Minibinder design against a WXG100 family type VII secretion target from Actinomycetes

Target sequence: MSDMVNASPQDIRKLAGALAAYRDEVTKASKKVQGALAQANWHDSRKQQFEGKYRDLQKKIDSFMSSDVDQMAKGLKQLASKLEDIRNVRM

Starting binder: EEEENEGRGGILKKKIVILVLLILIAAFFSGSLPPEDLRTMMRSLRAVVRALKDKDDDDDLLEAAIDILDFLIEILDDEIKKEEKKKKKKK

All structures and outcomes below come from a structural model and, though plausible, have not been checked by experiment.

Design 1. L61E replaced a leucine in binder helix 3 that lay against target K60, I61 and F64. Compared with the starting binder, the first template, this was a far poorer predicted binder. The model could not place it reliably, probably because a charged carboxylate is costly to bury against nonpolar side chains.

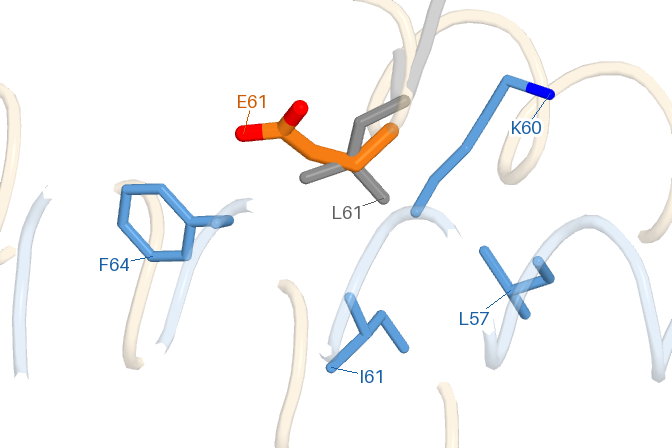
L61E beside target L57, K60, I61 and F64, with the old side chain gray, the new one orange and target residues blue. Only one of the repeated predictions is pictured each time, with dashes for its possible hydrogen bonds; the description keeps to bonds found in a majority of the models.

Design 2. F71W enlarged a helix 3 ring that touched target W42, R46, Q49, F50 and K53. The edit was predicted to destabilize the complex. Tryptophan kept those neighbors and hydrogen-bonded to Q49, while binder I11 reached target F64. These contacts do not explain the loss, though the indole may have been too bulky.

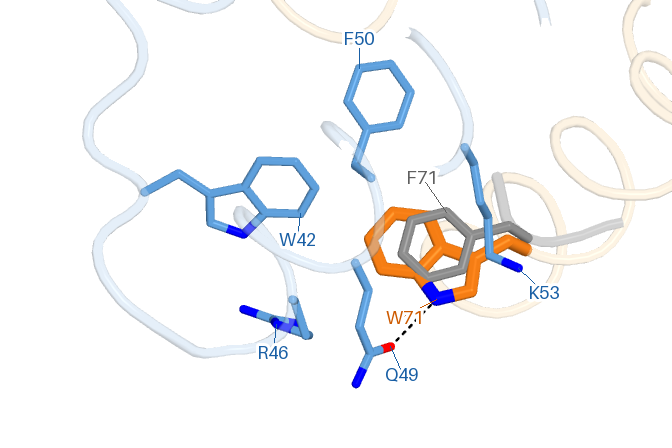
F71W with target W42, R46, Q49, F50 and K53.

Design 3. L61V shortened the leucine next to target K60, I61 and F64. Predicted binding was essentially unchanged. Valine lost F64 but kept the others, suggesting that nonpolar character mattered more here than length.

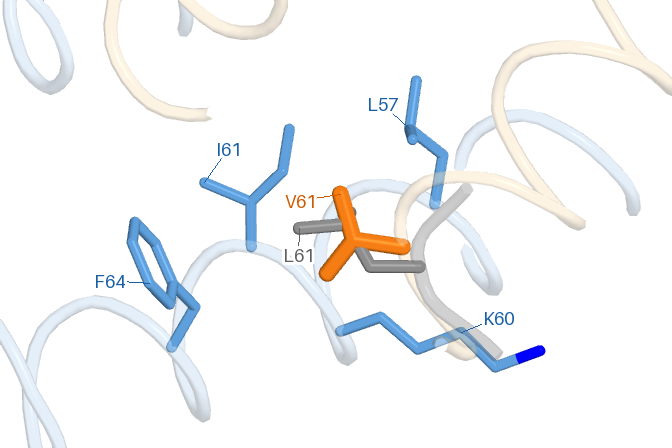
L61V with target L57, K60, I61 and F64.

Design 4. D60Y exchanged a helix 3 aspartate that rested against target K60. The result was neither a better nor a poorer predicted binder. Tyrosine met the same lysine, so the negative charge seemed dispensable.

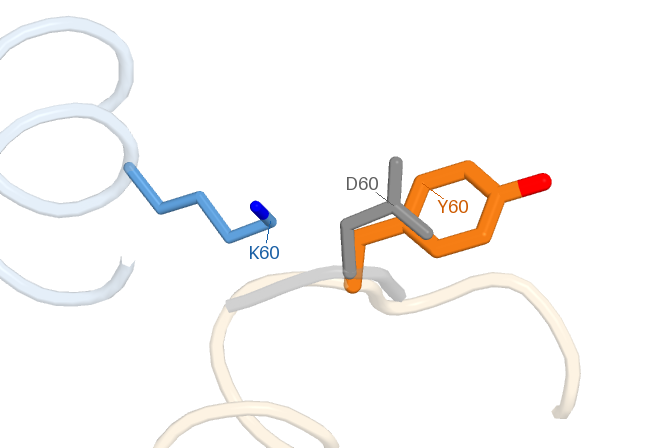
D60Y with target K60.

Design 5. K15M altered a helix 1 lysine that contacted target Y22 and F64 and shared a backbone hydrogen bond with Y22. This was a better predicted binder and became the template. Methionine preserved those interactions and added target L19, although binder I18 lost target M65. An uncharged, flexible chain probably suited this hydrophobic patch better.

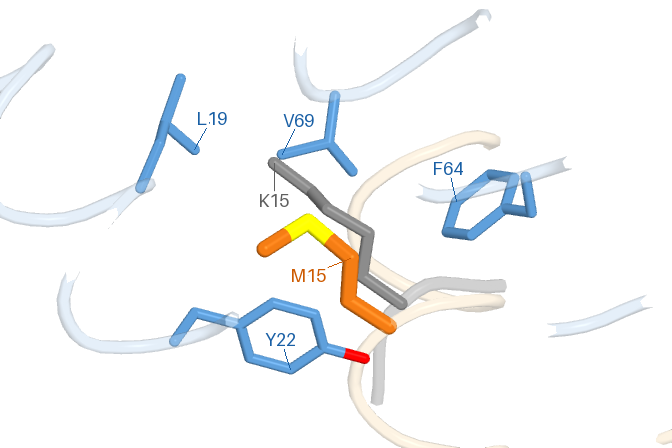
K15M with target L19, Y22, F64 and V69.

Design 6. A65V enlarged a helix 3 alanine that only grazed target L57. Predicted stability stayed level with the template's. Valine came no further into the interface, so its extra carbons apparently had little to cover.

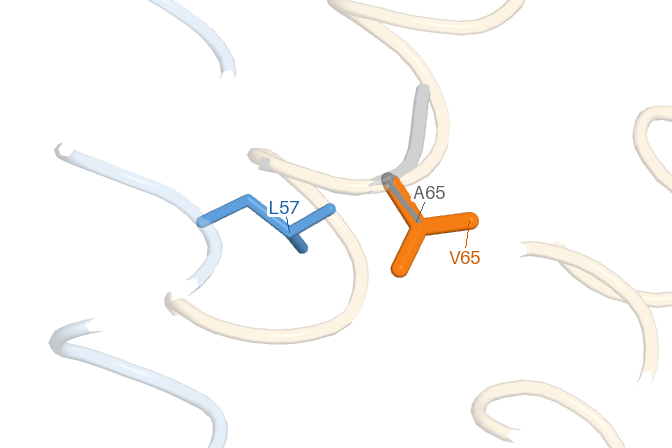
A65V with target L57.

Design 7. F71Y added a hydroxyl to the ring lying against target R46, Q49, F50 and K53. The model predicted no appreciable change in stability. Tyrosine held those contacts and hydrogen-bonded to Q49 and the R46 backbone, while binder A26 gained target K32. The new bonds may only have repaid the cost of taking polar groups out of water.

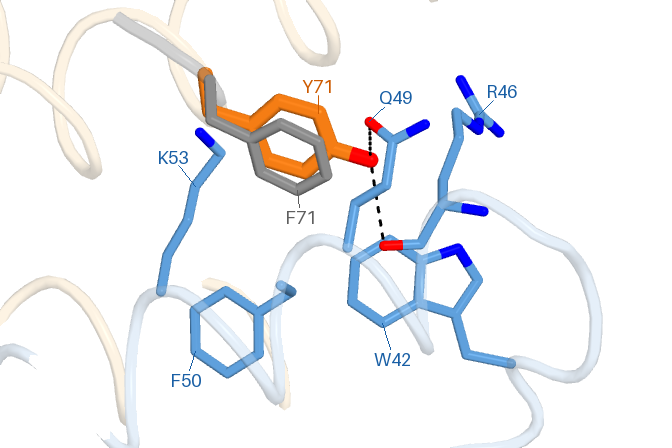
F71Y with target W42, R46, Q49, F50 and K53.

Design 8. D67A/I68Y changed adjacent helix 3 residues: D67 formed a salt bridge with target K53, and I68 sat against target F50, K53, Y54 and L57. The pair was an equally good predicted binder. Alanine made no lasting contact, while tyrosine traded packing against F50 for a hydrogen bond to its backbone. Binder I18, I25 and A64 each lost contact with part of the target, and I18, A26 and I75 found new neighbors. Gains and losses may have cancelled.

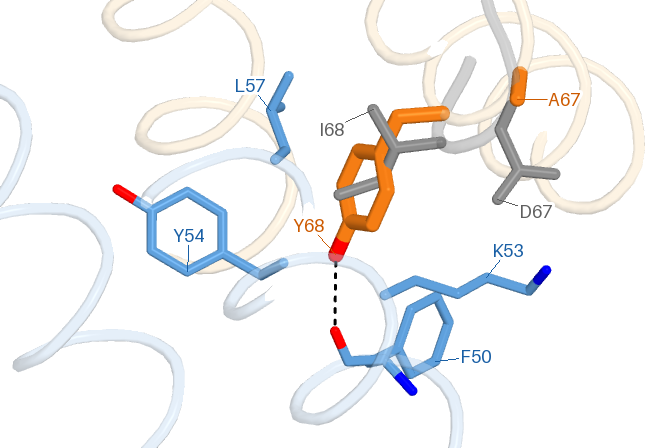
D67A/I68Y with target F50, K53, Y54 and L57.

Design 9. I11H/F71Q replaced I11, which touched target F64 and M72 from helix 1, and F71, which touched target R46, Q49, F50 and K53. Predicted binding held steady. Histidine kept F64, lost M72 and hydrogen-bonded to target D68, while glutamine retained only F50. Either the ring at 71 was not essential or the histidine compensated for it.

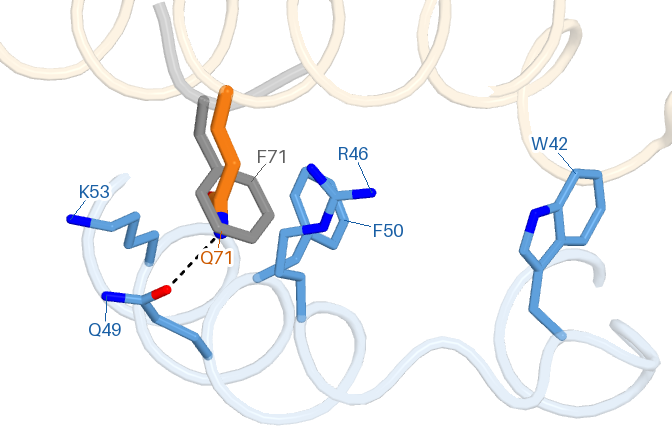
F71Q with target W42, R46, Q49, F50 and K53.

Design 10. L21W substituted a helix 1 leucine that leaned on target L57. It was predicted to destabilize the complex severely. Tryptophan touched target Y54 as well as L57, so lost contact was not the evident cause. The large, rigid ring may have crowded the space between the helices.

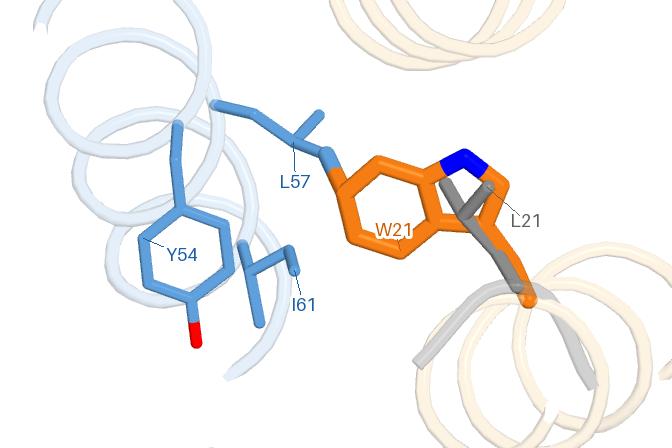
L21W with target Y54, L57 and I61.

Design 11. L72K/D78G edited helix 3, where L72 met target F50 and D78 formed a salt bridge with target R46. A much poorer predicted binder resulted, with no dependable bound arrangement. Lysine would bring charge to a nonpolar contact, while glycine would remove the salt bridge and could loosen the helix. Neither edit was tested alone.

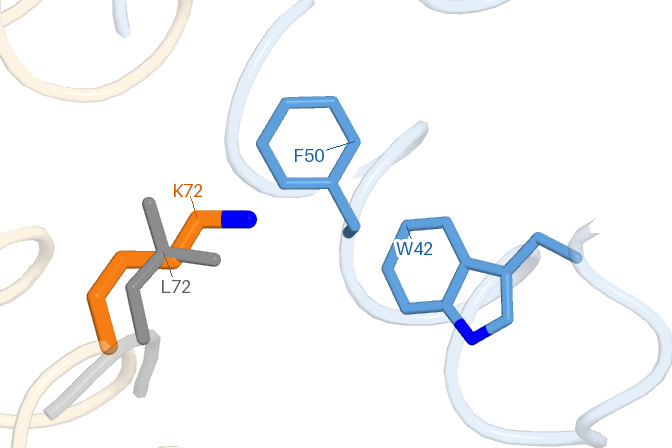
L72K, overlaid on the template's pose, with target W42 and F50.

Design 12. I75L swapped isomers at a helix 3 position touching target W42 and R46. The complex was predicted to be about as stable as before. Leucine reached the same residues, suggesting that branching mattered little.

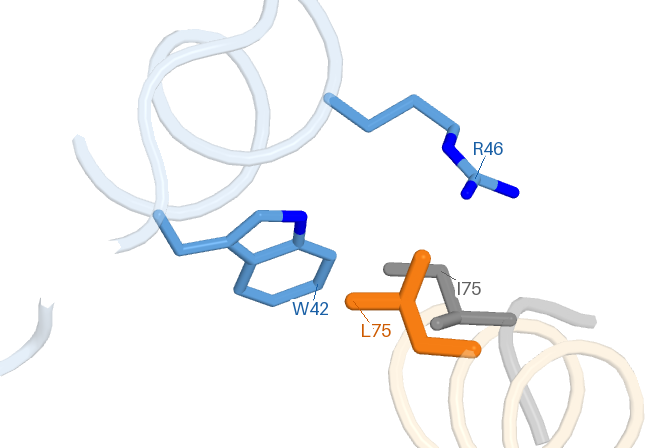
I75L with target W42 and R46.

Design 13. L21M again replaced the leucine beside target L57. It made little difference to predicted binding. Methionine kept L57, though binder I25 lost target Y54. A flexible chain of roughly leucine's size presumably fitted where tryptophan could not.

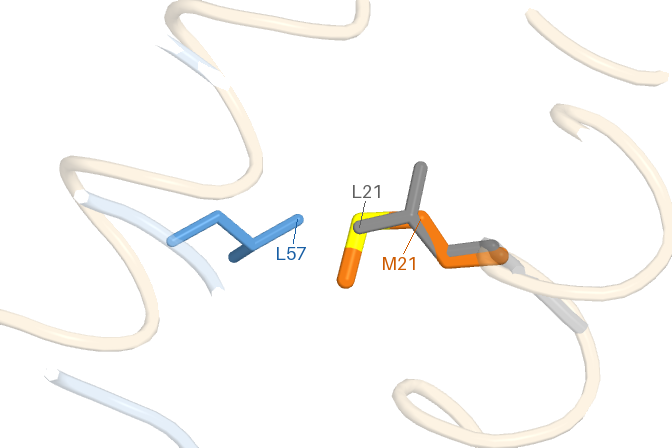
L21M with target L57.

Design 14. L19P/F29L changed two helix 1 residues: binder L19 lay along target Y22, E25 and V26, and F29 against target A36, L37, W42 and F50. The pair was predicted to stabilize the complex, and this design became the template. Proline kept only Y22, leucine added target V33 to the phenylalanine's contacts, and binder I18 regained target M65. Leucine may have fitted the hydrophobic pocket more closely, or proline may have reshaped the helix; their contributions could not be separated.

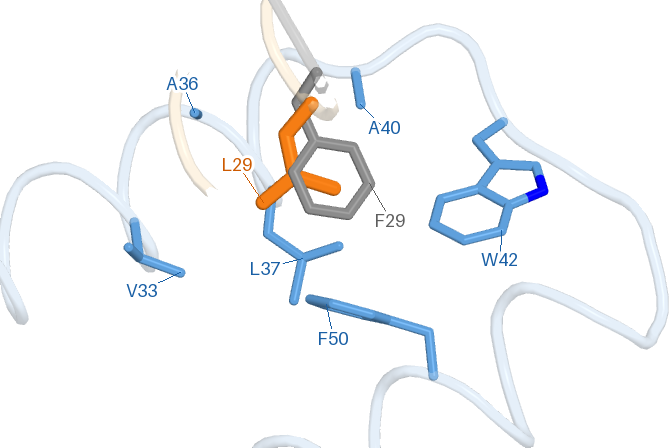
F29L with target V33, A36, L37, A40, W42 and F50.

Design 15. F28K/L29A replaced F28, which touched target W42, and its helix 1 neighbor L29, which met target V33, A36, L37, W42 and F50. The design was a poorer predicted binder than the template. Lysine merely brushed W42, and alanine reached only A36 and L37. Together they probably left too little nonpolar surface against W42 and F50.

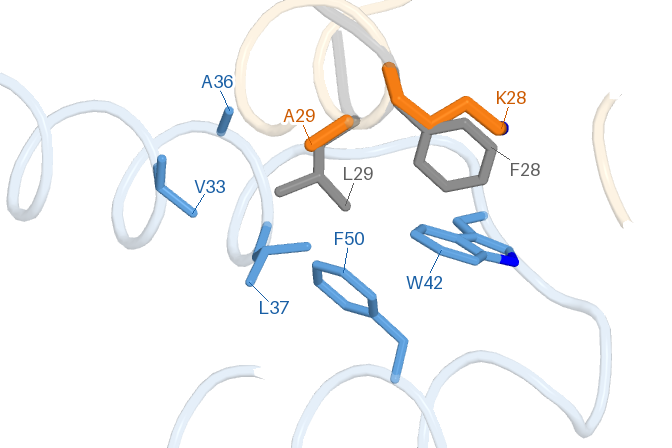
F28K/L29A with target V33, A36, L37, W42 and F50.

Design 16. M41K/I75V altered M41, a helix 2 residue with no persistent target contact, and I75, which touched target W42 and R46. Predicted stability was comparable to the template's. Lysine also stayed clear of the target, and valine kept only R46. Binder F71 picked up W42, E74 formed a salt bridge with R46, and A26 reached target K32, perhaps offsetting the shorter side chain.

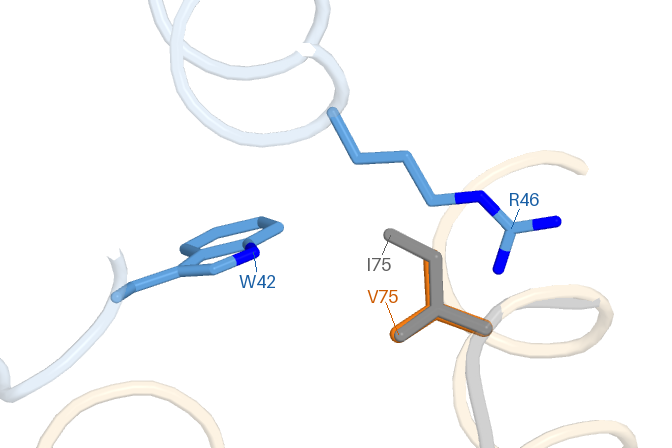
I75V with target W42 and R46.

The best design overall was design 14, carrying K15M/L19P/F29L. It was a far better predicted binder than the starting sequence, and its interface was modelled with confidence.

Final binder: EEEENEGRGGILKKMIVIPVLLILIAAFLSGSLPPEDLRTMMRSLRAVVRALKDKDDDDDLLEAAIDILDFLIEILDDEIKKEEKKKKKKK

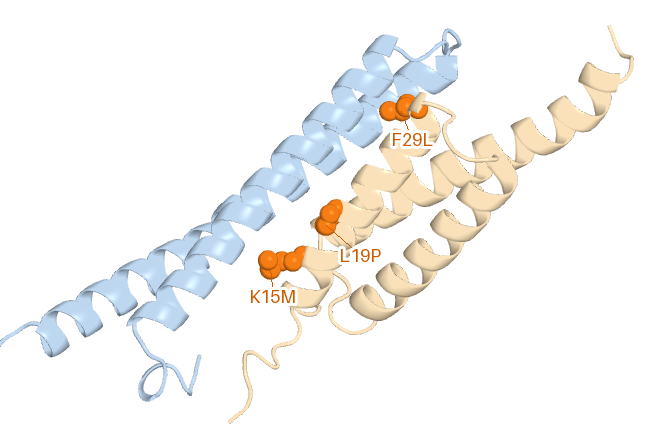
The final complex, with the target pale blue, the binder pale orange and side chains that differ from the start as orange spheres.

The predictions favor a largely hydrophobic face formed by binder helices 1 and 3. In helix 1, they favor methionine over lysine at 15, against target L19, Y22, F64 and V69, and a medium, nonpolar chain at 21, against target L57. Binder I18, L22 and I25 also carry the interface but were never varied. F28 and L29 supply nonpolar bulk near target W42, although the gain with L29 was seen only together with P19.

In helix 3, the predictions favor leucine or valine at 61, phenylalanine or tyrosine at 71, and an aliphatic chain at 75. I68 and L72 cover target F50, and D67 and D78 pair with target K53 and R46. Positions 60 and 65 tolerated the edits tried, and extra hydrogen bonds at 68 or 71 came with no predicted gain. The changes to avoid, according to the model, are glutamate at 61, tryptophan at 21 or 71, and the combinations L72K/D78G and F28K/L29A.